# Fitting a nanobody to a Hymenobacter carboxypeptidase regulatory-like domain

A glutamate in a short loop is the most distinctive residue of this site, with two aspartates nearby and a phenylalanine on the next strand. The target is a carboxypeptidase regulatory-like domain-containing protein from Hymenobacter, possibly just one domain of it.

Target sequence: MLLSVAGFVSCNSERVTSSPSSLRGQEEVRFRAAPGSAPVLVGRVQVVDEAGRFPVAKALVSIDGQAHYTDAFGAYRVPVAPGKHQVVVEHTGMRPARTTVKVEPGDSVQVTFYLRHND

Starting nanobody: EVQLVESGGGLVQTGDSLRLSCAASGSNISNYRPAWFRQAPGKQRELVARVLFADNIYYADFAKVRFTISRDTAKQTVYLQMSSLRPEDTAVYYCAVSIRGQLYWGQGTQVTVSS

All structures and binding effects here are computed predictions, with no experimental measurements behind them. Numbering is sequential along each chain and follows no antibody scheme. Each round modifies the incumbent, the best design so far, and is compared with it.

## CDR1 and the acidic patch

Round 1 makes the change R33Y. The binder's R33 forms salt bridges with target D49, E50 and D119, and both hydrogen-bonds to and rests against target H117. The predicted effect is strongly negative, and no reliable pose emerges. A neutral tyrosine probably cannot replace a positive charge among three carboxylates.

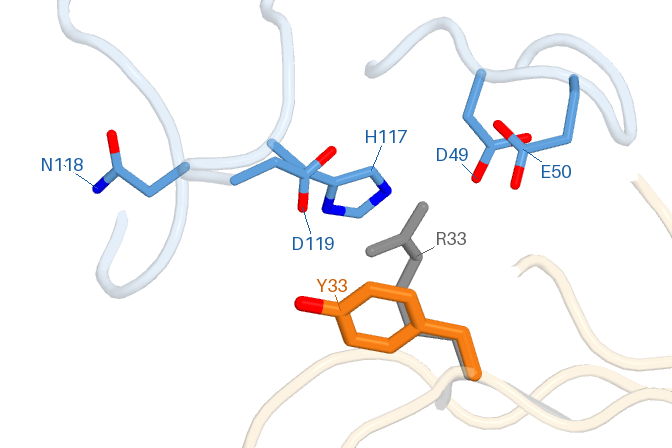
R33Y laid onto the earlier pose, with the old side chain gray, the new one orange, and target D49, E50, H117 and D119 blue. The close-ups each come from a single predicted structure, whose polar contacts are dashed; the text counts only contacts that most of the models share.

## CDR2 around the target's phenylalanine

Round 2 combines Y58S with G101N. The binder's Y58 lies against target F54 and P55, while G101, in CDR3, only grazes target E50. The pair is expected to reduce affinity. The binding mode becomes uncertain; lost aromatic packing is a plausible cause, but either change could be responsible.

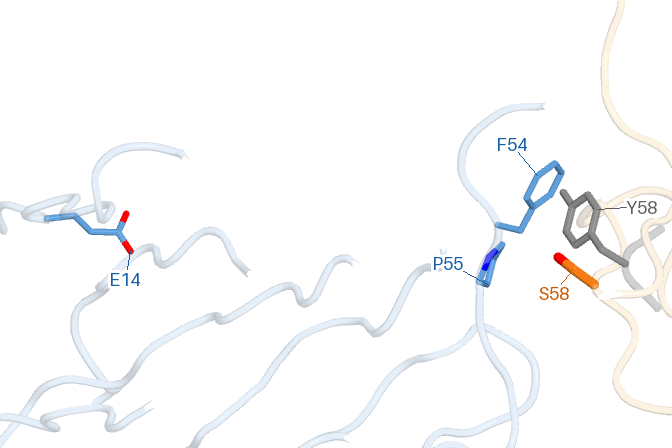
Y58S beside target F54 and P55.

Round 3 tries L52I and F53N. The binder's L52 touches target V47 and F54, and its F53 covers target T92 and G93. The combination is predicted to be helpful, and both changes enter the incumbent. I52 keeps the leucine's partners, while N53 hydrogen-bonds to target H91. Nearby, binder D55 now meets target K58, and binder N56 settles against target V56 and A57. A smaller, polar residue at 53 may let the loop sit closer, though the two changes share the credit.

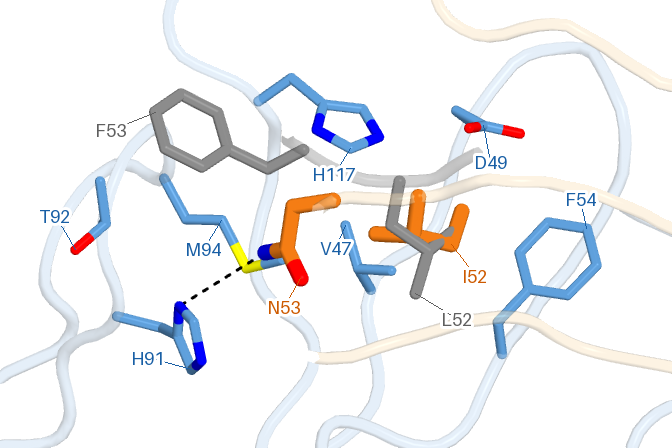
L52I and F53N with target V47, F54, H91 and T92.

Round 4 tests R50N. The binder's arginine pairs with target D49 and E50 and leans on A51 and F54. A large loss of affinity is predicted, with no dependable placement of the nanobody. Asparagine probably lacks both the reach and the charge to engage these acids.

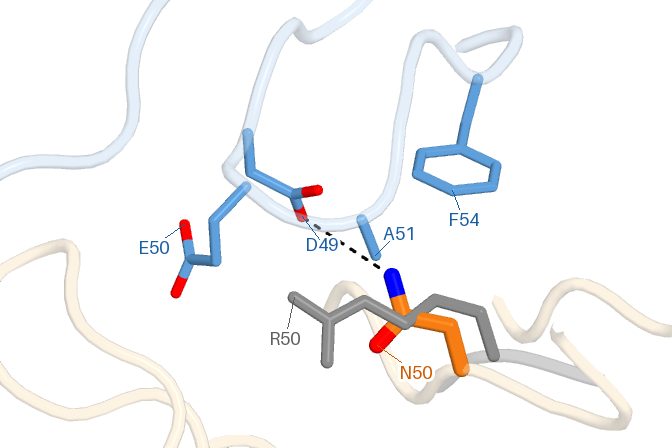
R50N with target D49, E50, A51 and F54.

## CDR3 and CDR2 against the target's loops

Round 5 introduces G101D, where the binder's glycine brushes target E50 and D119. The predicted effect is negative. The new carboxylate sits close to both acids, making charge repulsion the likely reason.

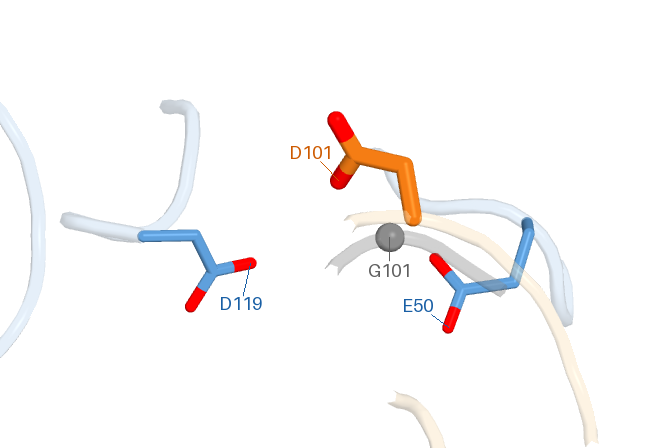
G101D near target E50 and D119.

Round 6 pairs S98T with L103Q in CDR3. The serine hydrogen-bonds to target E50, and the leucine rests on target E50 and A51. Together the changes are predicted to be very harmful. T98 keeps the hydrogen bond and adds packing, but Q103 hardly reaches E50. Binder R33 loses its salt bridges to target D49 and E50, which may outweigh new hydrogen bonds to target T92 and D119. The leucine might help seat the acidic loop, although this pair cannot establish that.

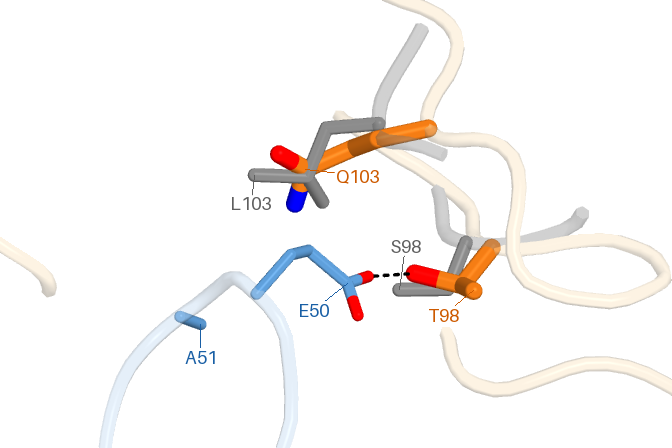
L103Q and S98T beside target E50 and A51.

Round 7 makes N53L and G101T, replacing the asparagine that bonds to target H91 and the glycine that skims target E50 and D119. This is expected to reduce affinity sharply. L53 lies against target H91 and M94, but the hydrogen bond is gone, and CDR2 loses packing with target V47, K58 and V56. T101 makes only faint contact with target E50. The pattern suggests that a hydrophobic residue at 53 seats CDR2 less well, with the threonine possibly contributing too.

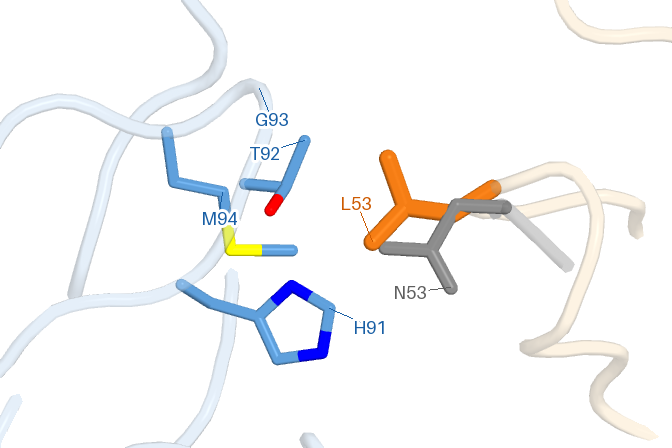
N53L with target H91, T92, G93 and M94.

Round 8 combines R50K with S98T. Binder R50 bridges to target D49 and E50 and touches A51 and F54, while binder S98 bonds to E50. The predicted effect is positive, and both changes are carried forward. K50 retains the arginine's contacts and also presses against D49; T98 adds packing to its hydrogen bond with E50. Binder N53 gains a bond to the backbone of target T92, and the backbone of binder G101 bonds to target D119. Meanwhile, binder I52 and L103 release target V47 and A51, respectively.

Closer packing with the charge preserved may explain the gain, though neither change is isolated. Since S98T is tolerated here, L103Q becomes the likelier culprit in round 6.

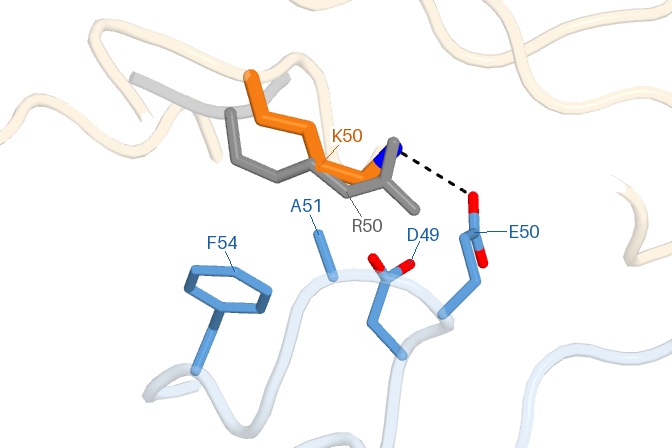
R50K among target D49, E50, A51 and F54.

## The hydrophobic face and its acidic neighbors

Round 9 tries N56Y and Y58T in CDR2. N56 nestles against target V56 and A57 and bonds to the A57 backbone, while Y58 touches target F54. The pair is predicted to be very harmful, and the complex has no convincing pose. Tyrosine may be too bulky for the backbone contact, and threonine too small to cover the phenylalanine.

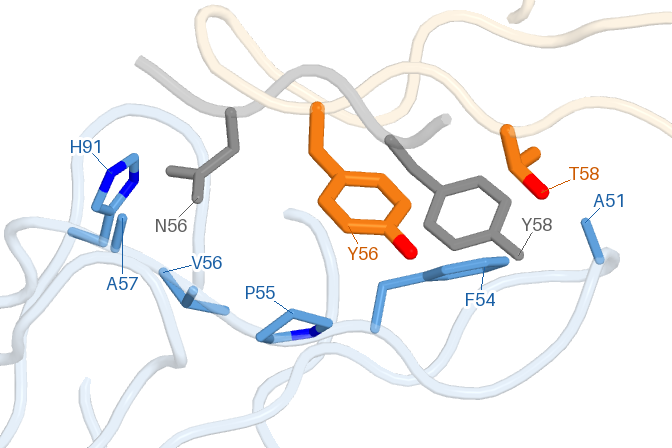
N56Y and Y58T along target F54, P55, V56 and A57.

Round 10 joins R33Y to Y58N. The binder's arginine engages the three target acids and H117, and its tyrosine lies on target F54. Predicted affinity falls steeply. There is no trustworthy pose to inspect, but R33Y alone has a similar effect in round 1, so it could account for this one.

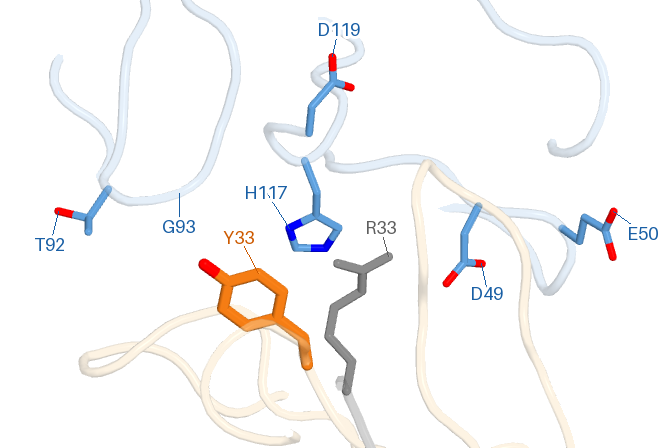
R33Y with target D49, E50, H117 and D119.

Round 11 makes R33V and L103N, replacing the same arginine and the CDR3 leucine that contacts target E50. The predicted effect is strongly negative, with the nanobody's position unresolved. Small valine and large tyrosine both lack arginine's charge, which suggests a common cause, although L103N clouds the comparison.

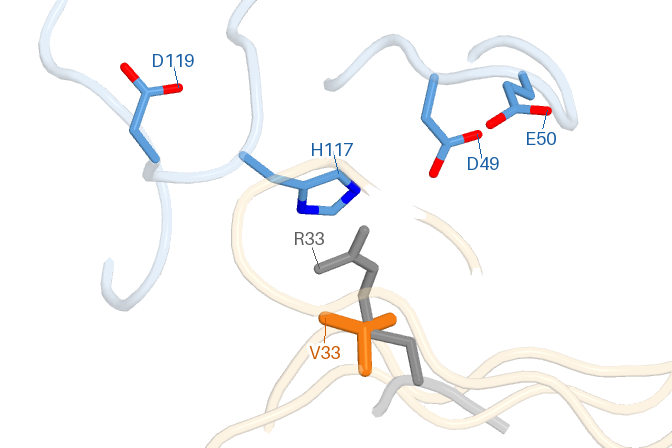
R33V near target D49, E50, H117 and D119.

Round 12 uses I52Y and Y58I to swap two binder residues that both touch target F54. The swap is expected to reduce affinity greatly, and it yields no credible binding mode. The loop's composition is unchanged, so the location of the bulky ring seems to matter more than overall hydrophobicity.

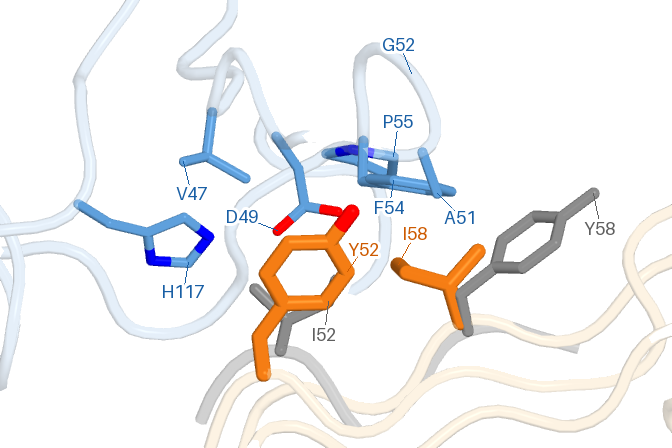
I52Y and Y58I laid onto the earlier pose, with target V47, F54, P55 and H117.

Round 13 tests K50R with I52P. The binder's lysine pairs with target D49 and E50 and contacts A51 and F54; its isoleucine also meets F54. These changes are predicted to be very harmful, and no clear pose results. Arginine at 50 works in earlier incumbents, so suspicion falls on proline, which removes a backbone NH and may distort CDR2.

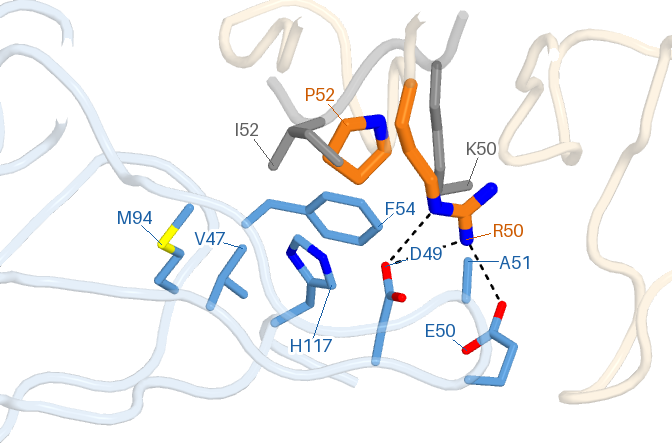
K50R and I52P with target V47, D49, E50 and F54.

Round 14 introduces I52H and G101H. Binder I52 sits against target F54, and the backbone of binder G101 bonds to target D119. The expected loss of affinity is large. H52 reaches target V47, F54 and H117, hydrogen-bonding to the last, and H101 touches D119. However, the pose shifts, and binder R33 loses its bond to H117 and its salt bridges to target D49 and E50. The new contacts apparently come at the expense of more valuable ones.

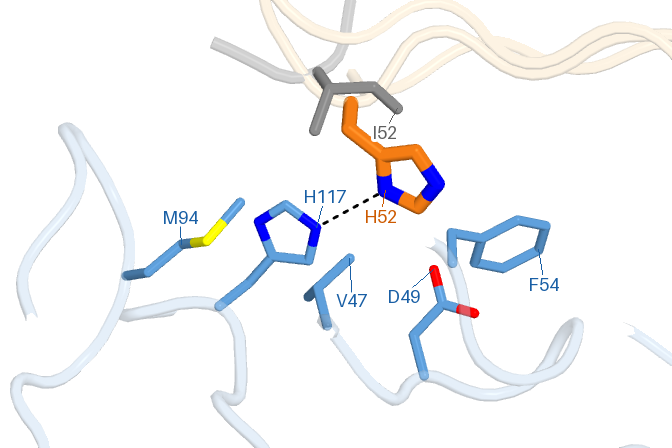
I52H among target V47, F54 and H117.

## CDR3 and the rim of the acidic patch

Round 15 makes the single change I99R, at a binder position with no consistent target contact. It is expected to enhance affinity and joins the incumbent. R99 lies against target D119 and bonds through its backbone to target E50. The backbone of binder R100 now bonds to both acids, and binder I52 meets target D49. In exchange, binder K50 gives up its salt bridge to E50, and G101 its bond to D119. The new arginine forms no salt bridge itself, so it probably helps through general charge attraction and by repositioning the CDR3 backbone.

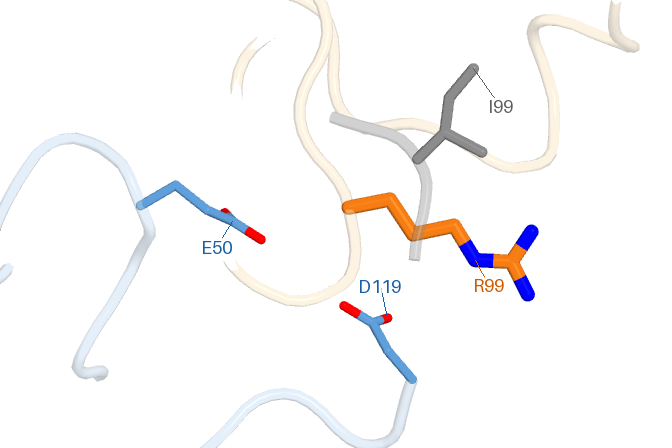
I99R beside target E50 and D119.

Round 16 combines R33Q with Y58V. Binder R33 still holds the three target acids and H117, and binder Y58 still touches target F54. The predicted effect is strongly negative. Q33 keeps only the packing on H117, while V58 stays in contact with F54. Binder T98 also loses its bond to target E50, despite new CDR3 backbone bonds to that residue. Glutamine is polar but neutral, so missing charge is again a likely cause, though the smaller residue at 58 may add to it.

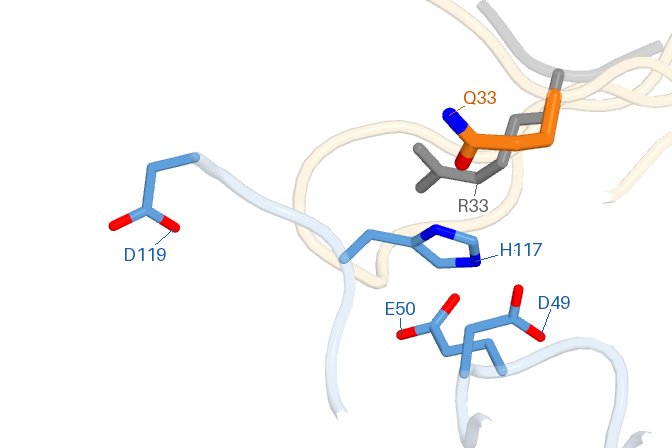
R33Q with target D49, E50, H117 and D119.

Round 17 tries R100N and Q102T. Binder R100 bonds through its backbone to target E50 and D119 and rests against D119, while binder Q102 scarcely meets E50. The pair is predicted to be harmless but brings no clear gain, so the incumbent stays. N100 and T102 reproduce the old contacts, presumably because these depend little on the side chains.

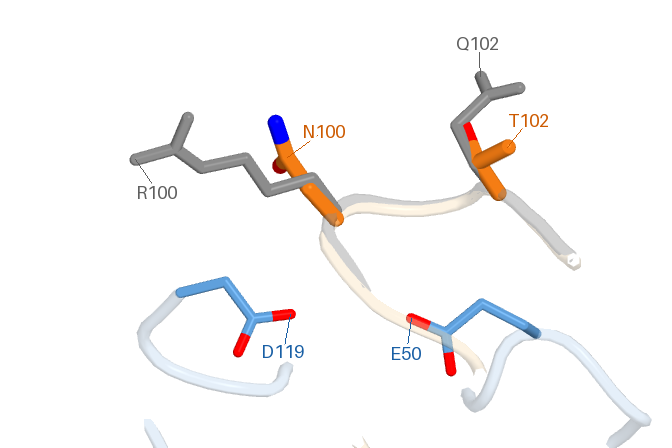
R100N and Q102T near target E50 and D119, with the old binder laid onto the new pose.

## The whole interface

The best design is the one from round 15, carrying R50K, L52I, F53N, S98T and I99R. It is predicted to bind far better than the start, and its interface is modelled with confidence.

Final nanobody: EVQLVESGGGLVQTGDSLRLSCAASGSNISNYRPAWFRQAPGKQRELVAKVINADNIYYADFAKVRFTISRDTAKQTVYLQMSSLRPEDTAVYYCAVTRRGQLYWGQGTQVTVSS

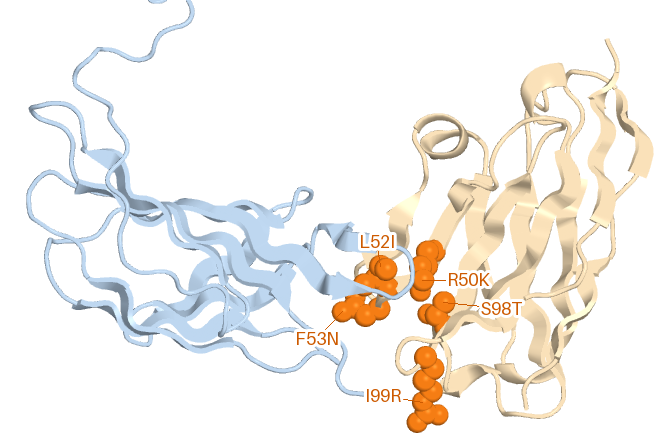
The final complex, with the target pale blue, the binder pale orange and the side chains that differ from the start as orange spheres.

The predictions favor well-placed positive charge facing target D49, E50 and D119: arginine at binder position 33, lysine or arginine at 50, and arginine at 99. A hydroxyl at 98 and the CDR3 backbone supply hydrogen bonds to the same patch, while the charge at 100 appears dispensable.

Around target F54, they favor an aliphatic residue at binder position 52 and tyrosine at 58, alongside the untested framework L47. Binder asparagines at 53 and 56 suit target H91 and the backbone of target T92 and A57, and leucine at 103 suits the flank of target E50. These preferences come from paired changes and are less certain.

The predictions argue against neutral replacements at binder positions 33 and 50, an acid at 101 and, more tentatively, aromatic rings or proline at 52. Glycine remains the safest choice at 101, and any new contact deserves suspicion if it pulls binder R33 away from the target's acids.